Substitutions in an antibody Fv modelled against Bdellovibrio MoaE

The site on MoaE, a molybdenum cofactor biosynthesis protein from Bdellovibrio, mixes exposed aliphatic and aromatic side chains with charged and polar ones. A binder has to cover the nonpolar surface without stranding polar groups away from water or a partner. The structures and outcomes below were computed, and remain plausible but untested predictions.

Target sequence: MGFIHCEITHEVLSPAKSWDLLQNNTQGAIIWFLGNVRDHNEGQKVTAITYEGISVLGENTLKKICEECHDKWGPDLDFVVVHRVGTLLVGETSIIIGVASPHRVAAYESSRYIIEQIKLRLPIWKKEHYASGKEAWLRGNSLNG

Starting Fv: VH: EVQLVQSGAEVKKPGASVKVSCKASGYTFTDFGMYWVRQAPGQGLEWIGEIDPETGETNFNEKFKSRATLTVDTSTSTAYLELSSLRSEDTAVYYCAREPFFDYWGQGTLVTVSS VL: DIQMTQSPSSLSASVGDRVTITCKASQNVDLFLAWFQQKPGKAPKGLIRSADTLESGVPSRFSGSGSGTDFTLTISSLQPEDFATYYCQQLNNLPLTFGQGTKVEIK

Folding the sequences together gives this model.
């Protein structure tokens, strides 16, 4: 069975640390997705996003999603999925998803599946801070918009 | 206005089951999780488990996992805790609360287990 | 299970006093630490999430600090409505465990 690392953290995300976790000489393809805070949403200027959630509940959901990929595309897939919580400024990385596979098709399919399932299932809440001063808590992780 | 309204007090004998309801209003029920705790008389708080109304996924304190069932009815915006094989030490006030901020709590449901 | 140990178990204080309550986790819980206030006969009320972030509507005299294993709740100037029992809870590992509580009483 491949390696799974799933984490919900307040720490600044490090692509280099995630890269180190996913090193495996038996893997032929690695797919990375990095989600960053953008400076706009729905035509309005965003200054920051605050994410909140319960660490272990989010991590369990991420783990289940990765295990589903093992069932669908084989046991030799390695995963790193890390979502940051707290207040993030524009340009900061909110999510890192890494998939390593012996074969590139399984890597792409697993990466797509993880992204889509996180949108639907990861119990993270966000508050977007607009230049207008508008704010509200909504259910949504980094991938919901 | 957000409200969580729980069912009334229950008196049960050992070995019976109890089902406590928590009806939510004032928000989109599936947007937040539902968290369950209990508090024995004169004691602290003990986490039972939680349910995500959107997905139906649950997490439990292992202490309760074999006896507790968490469900939701999204058509009535109601969460349920069922606890089976009751013992005298299950006597407590049972609370529901909205996750992840715990900003709204039910009023509590006293369950008394006595022979 | 992560044990959450609060200190003190109880304290007596006067209106206007600065009150400090500590919470120690047996393992690292990052910033996944909440504080709750509970008055007799009432449900708990969330005060602080993520170790230091006040919940909406909580007076600014409440503050939280700490990370990892050592956390503090401070009330800078105690008010009559602050006499209650305070609980910490870690939200990093299952089961989601509470401290044993700290009762703040009027002197």
């Amino acid at each position: 069975m491949g390696f799974i690392h799933c984490e919900i953290t307040h720490e600044v995300l490090s692509p280099a640390k995630s890269w180190d976790l996913l090193q495996n000489n038996t893997q032929g393809a690695i797919i990375w997705f990095l989600g960053n805070v953008r400076d706009h949403n729905e035509g309005q200027k965003v200054t920051a996003i605050t994410y909140e959630g319960i660490s272990v509940l989010g991590e369990n959901t991420l783990k289940k999603i990765c295990e589903e990929c093992h069932d669908k595309w084989g046991p030799d897939l390695d995963f790193v999925v890390v979502h940051r919580v707290g207040t993030l400024l524009v340009g900061e990385t909110s999510i890192i998803i890494g998939v390593a596979s012996p074969h590139r098709v399984a890597a792409y399919e697993s990466s797509r599946y993880i992204i889509e399932q996180i949108k639907l299932r990861l119990p993270i809440w966000k508050k977007e801070h607009y230049a207008s001063g508008k704010e509200a808590w909504l259910r949504g992780n980094s991938l919901n918009g | 206005e957000v409200q969580l309204v729980q069912s009334g007090a229950e008196v049960k004998k050992p070995g019976a089951s109890v089902k406590v309801s928590c009806k939510a209003s004032g928000y989109t029920f599936t947007d937040f999780g539902m968290y369950w705790v209990r508090q024995a008389p004169g004691q602290g708080l003990e986490w039972i488990g939680e349910i995500d109304p959107e997905t139906g996924e649950t997490n439990f304190n292992e202490k309760f996992k074999s006896r507790a069932t968490l469900t939701v009815d999204t058509s009535t915006s109601t969460a349920y805790l069922e606890l089976s094989s009751l013992r005298s030490e299950d006597t407590a006030v049972y609370y529901c609360a909205r996750e992840p901020f715990f900003d709204y709590w039910g009023q509590g449901t006293l369950v008394t287990v006595s022979s | 299970d992560i044990q959450m140990t609060q200190s003190p178990s109880s304290l007596s204080a006067s209106v206007g006093d600065r009150v400090t309550i500590t919470c120690k986790a047996s393992q690292n819980v990052d910033l996944f630490l909440a504080w709750f206030q509970q008055k007799p006969g009432k449900a708990p009320k969330g005060l602080i999430r993520s170790a230091d972030t006040l919940e909406s509507g909580v007076p600014s005299r409440f503050s939280g600090s700490g990370s990892g294993t050592d956390f503090t709740l401070t009330i800078s100037s105690l008010q009559p409505e602050d006499f209650a029992t305070y609980y910490c809870q870690q939200l990093n590992n299952l089961p989601l465990t509470f401290g044993q509580g700290t009762k703040v009483e009027i002197k």

Numbering is sequential along each chain. Binder residues are marked VH or VL, and unmarked residues belong to the target. Each step was compared with the parent, the best design up to that point.

1. VH Glu50Leu replaced a CDR-H2 glutamate that lay against Leu57. Computed binding went down, and the parent was kept. The leucine only grazed Leu57, and the salt bridge from VH Glu57 to Arg121 was among the contacts lost. The branched side chain probably disturbed its neighbors without gaining useful nonpolar contact.

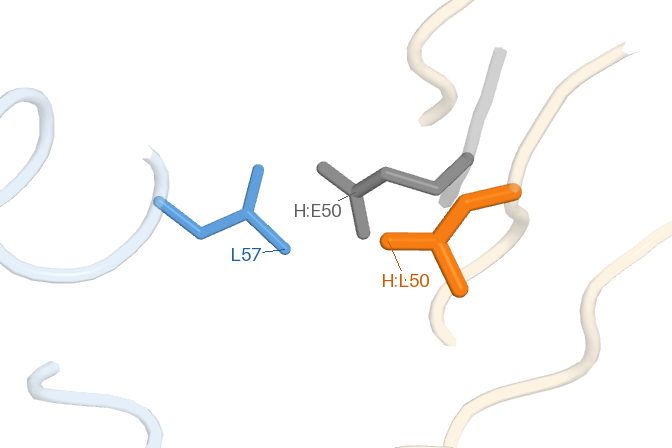
VH Glu50Leu beside Leu57, with the old side chain gray, the new one orange and target residues blue. Only one of the repeated predictions is pictured each time, with dashes for its possible hydrogen bonds; some don't hold up in repeat predictions, and the text doesn't count them.

2. VL Phe32Trp enlarged a CDR-L1 ring that touched Ile8, Thr9, His10, Ser55 and Val85. The substitution was computed to be favorable and was carried forward. The tryptophan left Thr9 but reached Gly53 and Ile54, while VL Ser50 switched its hydrogen bond from Glu52 to His10. Broader coverage by the indole apparently outweighed the loss of hydrogen bonds from VL Leu91 and VL Asn92 to Ser55.

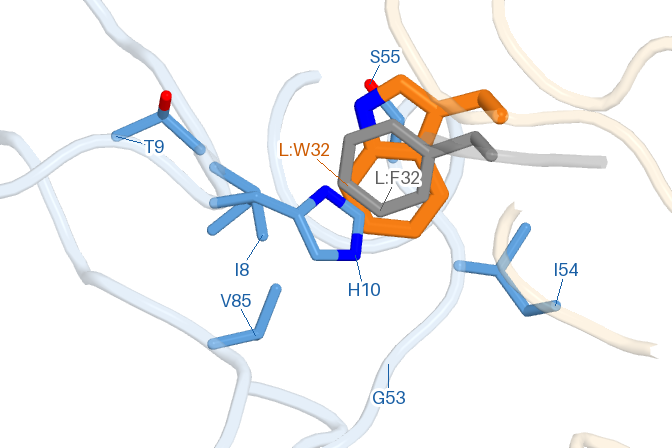
VL Phe32Trp with Ile8, Thr9, His10, Gly53, Ile54, Ser55 and Val85.

3. VL Leu96Val shortened a CDR-L3 side chain that just brushed Val56. This was computed to be unfavorable and was dropped. The valine made no lasting target contact. So slight a loss explains little, although the leucine may also have supported the loop.

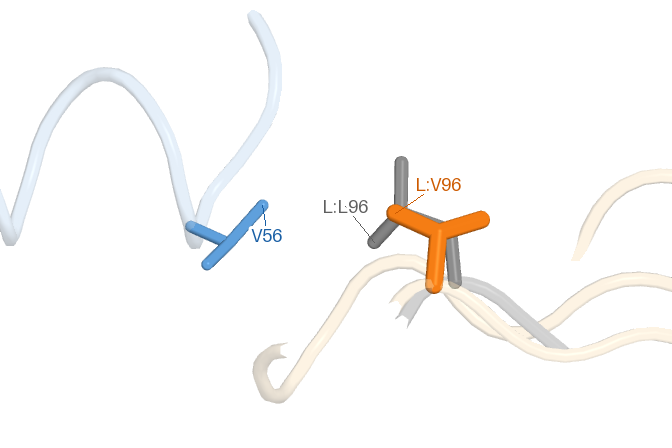
VL Leu96Val near Val56.

4. VL Leu91Gly removed a CDR-L3 side chain resting on Ile54. Computed binding was essentially unchanged, so the parent stood. The glycine formed a backbone hydrogen bond with Val56, and VH Glu54 gained a salt bridge to Arg139. These gains may have offset the lost packing, which included that of VL Trp32 on Gly53.

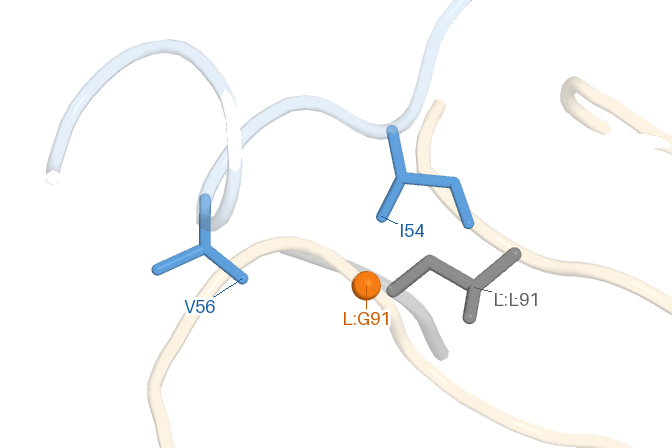
VL Leu91Gly with Ile54 and Val56.

5. VL Asn92Leu put a nonpolar side chain where a CDR-L3 asparagine lightly touched Ser55 and Val56. Computed binding fell sharply, and the substitution was discarded. The Fv could no longer be placed on the target with confidence, leaving no reliable contacts to explain the result.

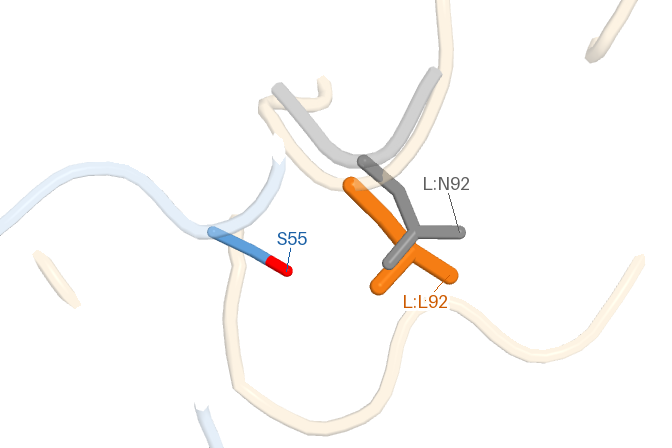
VL Asn92Leu near Ser55.

6. VH Phe32Trp enlarged the CDR-H1 ring lying on Trp125. Computed binding went up, and this design became the parent. The indole retained Trp125 and also reached Trp137. Spanning both aromatic side chains probably buried more nonpolar surface.

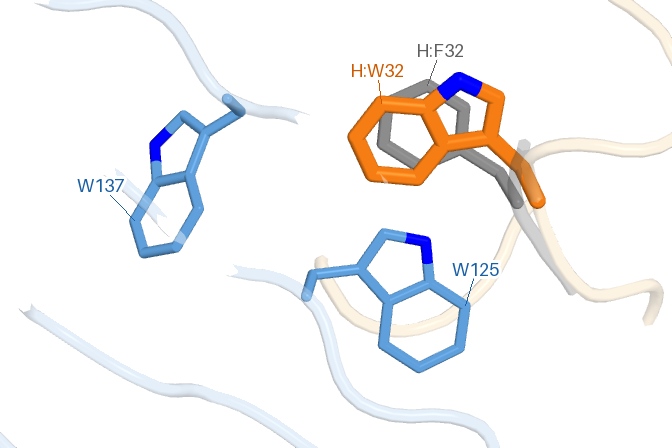
VH Phe32Trp with Trp125 and Trp137.

7. VH Gly33Leu + VL Leu94Tyr altered a CDR-H1 glycine that had marginal contact with Trp125 and a CDR-L3 leucine that sat against Val56. The pair was computed to be favorable, and both were kept. VH Leu33 packed against Trp125 and Leu57, taking over the latter from VH Glu50 and VH Asn59. VL Tyr94 held Val56 and extended to Asn60. Both added surface contact, but neither was tested alone, so the gain could not be apportioned.

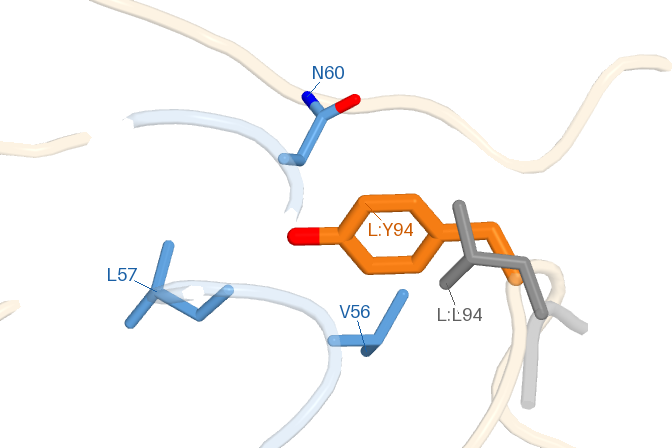
VL Leu94Tyr with Val56, Leu57 and Asn60.

8. VL Ser50Leu replaced the CDR-L2 serine that was hydrogen-bonded to His10. Computed binding declined, and the serine was retained. The leucine scarcely reached His10, and VL Trp32 lost contact with His10 and Gly53. The larger side chain, unable to hydrogen-bond, probably also nudged the tryptophan out of place.

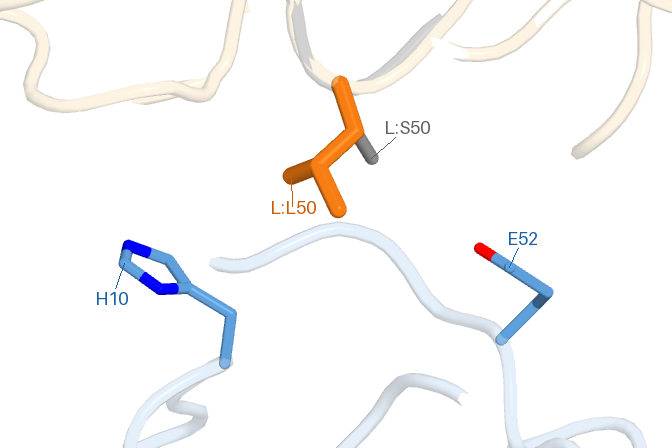
VL Ser50Leu with His10 and Glu52.

9. VH Leu33Val trimmed the CDR-H1 leucine that spanned Leu57 and Trp125. The effect was computed to be neutral, and the leucine stayed. The valine kept Trp125 but not Leu57, suggesting that the reach to Leu57 contributed little.

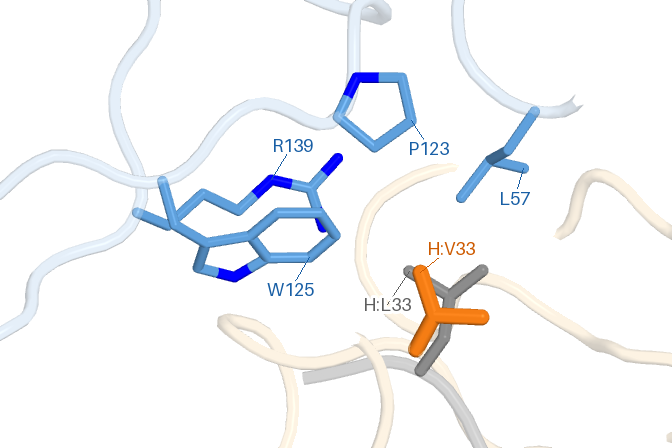
VH Leu33Val with Leu57, Pro123, Trp125 and Arg139.

10. VH Phe101Trp enlarged a CDR-H3 ring set against Glu52 and Trp137. It was computed to be strongly unfavorable and was not adopted. The indole kept those contacts, added Trp125 and hydrogen-bonded to Glu52, while VL Arg49 stopped packing against Glu52. Crowding around the glutamate is possible, but the contacts did not account for so large a drop.

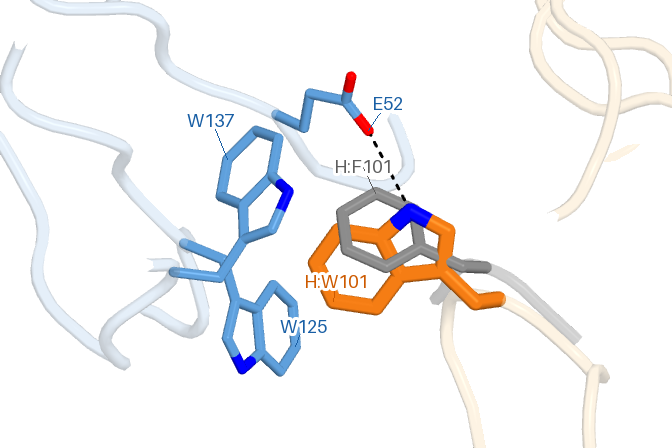
VH Phe101Trp with Glu52, Trp125 and Trp137.

11. VL Asn92Asp introduced a negative charge at the CDR-L3 asparagine bordering Ser55 and Val56. Computed binding held level, and the parent remained. The aspartate hydrogen-bonded to Ser55, a bond that may only have repaid the cost of displacing water.

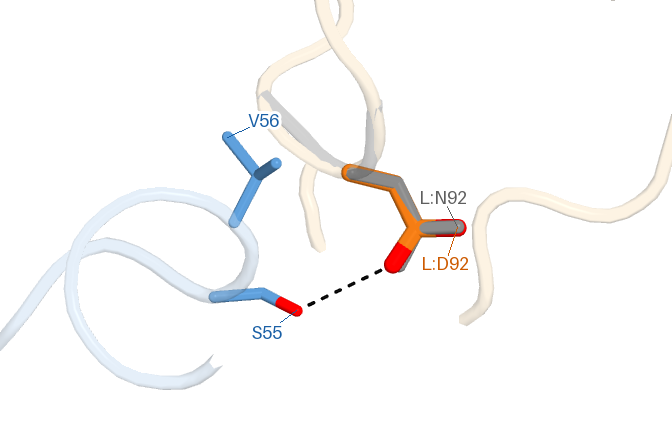
VL Asn92Asp with Ser55 and Val56.

12. VL Asn92Val placed a small, branched nonpolar group at the same lightly held position. Computed binding showed little change, and the valine was not carried forward. Like asparagine, it only skimmed Ser55 and Val56. Loss of polarity alone was therefore unlikely to explain the leucine result in step 5.

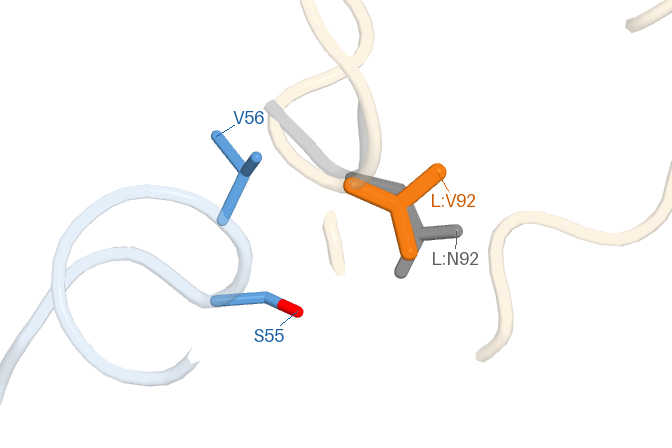
VL Asn92Val with Ser55 and Val56.

13. VL Asn92Glu gave that position beside Ser55 and Val56 a longer acidic side chain. This was computed to make no appreciable difference, and the parent was kept. The glutamate hydrogen-bonded to Ser55 but approached the like-charged Glu59, and the two effects may have cancelled.

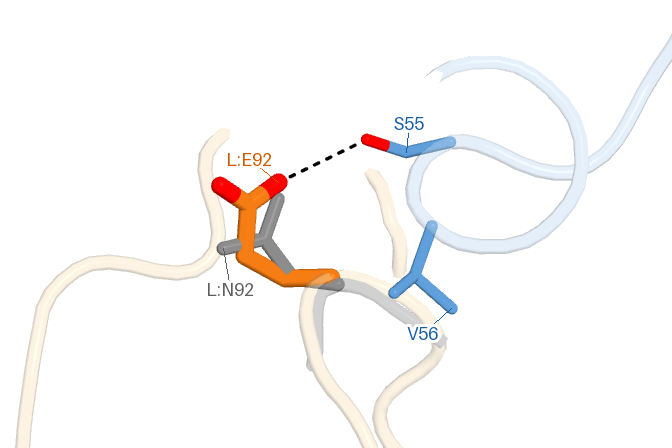
VL Asn92Glu with Ser55 and Val56.

14. VH Phe102Trp + VL Leu91Asp changed CDR-H3 and CDR-L3 residues that both lay on Ile54. In this parent, the leucine also made a backbone hydrogen bond with Val56. Computed binding stayed about the same, and neither substitution was retained. Those contacts persisted and the aspartate added a hydrogen bond to the Ser55 backbone, but VL Trp32 lost Gly53. Opposing effects of the two substitutions could not be excluded.

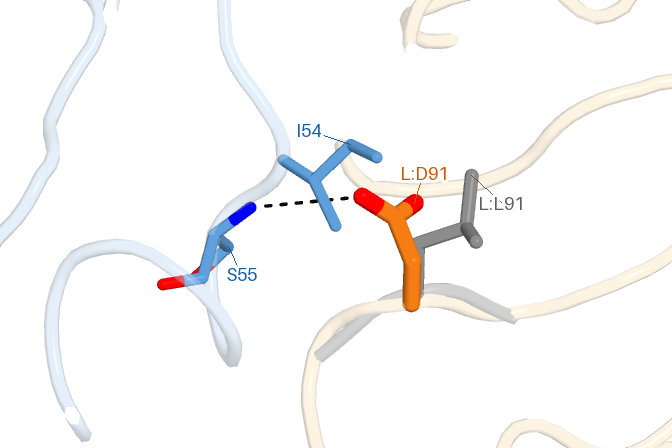
VL Leu91Asp with Ile54 and Ser55.

The best design was that of step 7, carrying VH Phe32Trp + VH Gly33Leu + VL Phe32Trp + VL Leu94Tyr. Its computed binding was far above that of the starting Fv, and its interface was predicted with confidence.

Final Fv: VH: EVQLVQSGAEVKKPGASVKVSCKASGYTFTDWLMYWVRQAPGQGLEWIGEIDPETGETNFNEKFKSRATLTVDTSTSTAYLELSSLRSEDTAVYYCAREPFFDYWGQGTLVTVSS VL: DIQMTQSPSSLSASVGDRVTITCKASQNVDLWLAWFQQKPGKAPKGLIRSADTLESGVPSRFSGSGSGTDFTLTISSLQPEDFATYYCQQLNNYPLTFGQGTKVEIK

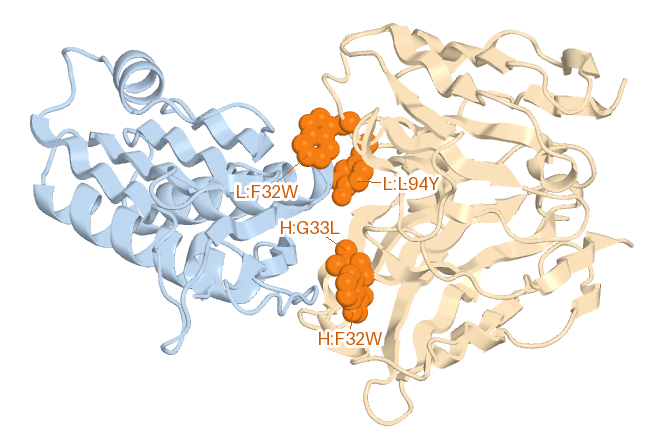
The final complex, with the target pale blue, the binder pale orange and side chains that differ from the start shown as orange spheres.

For this target, the predictions favor broad aromatic coverage of two patches: tryptophan at VL 32 across Ile8, His10, Gly53 to Ser55 and Val85, and tryptophan at VH 32 across Trp125 and Trp137. They also favor leucine or valine at VH 33 against Trp125, in combination with tyrosine at VL 94 against Val56 and Asn60.

Around these, the modelled interface keeps a small hydrogen-bonding serine at VL 50 for His10, phenylalanine at VH 101 for Glu52 and Trp137, and leucine at VL 96. Salt bridges from VH Asp52 to Arg139 and from VL Arg49 to Glu52 persist, although neither binder residue was varied. Extra hydrogen bonds to Ser55 brought no predicted gain. The predictions argue against leucine at VH 50 or VL 50, valine at VL 96 and, most strongly, leucine at VL 92 or tryptophan at VH 101.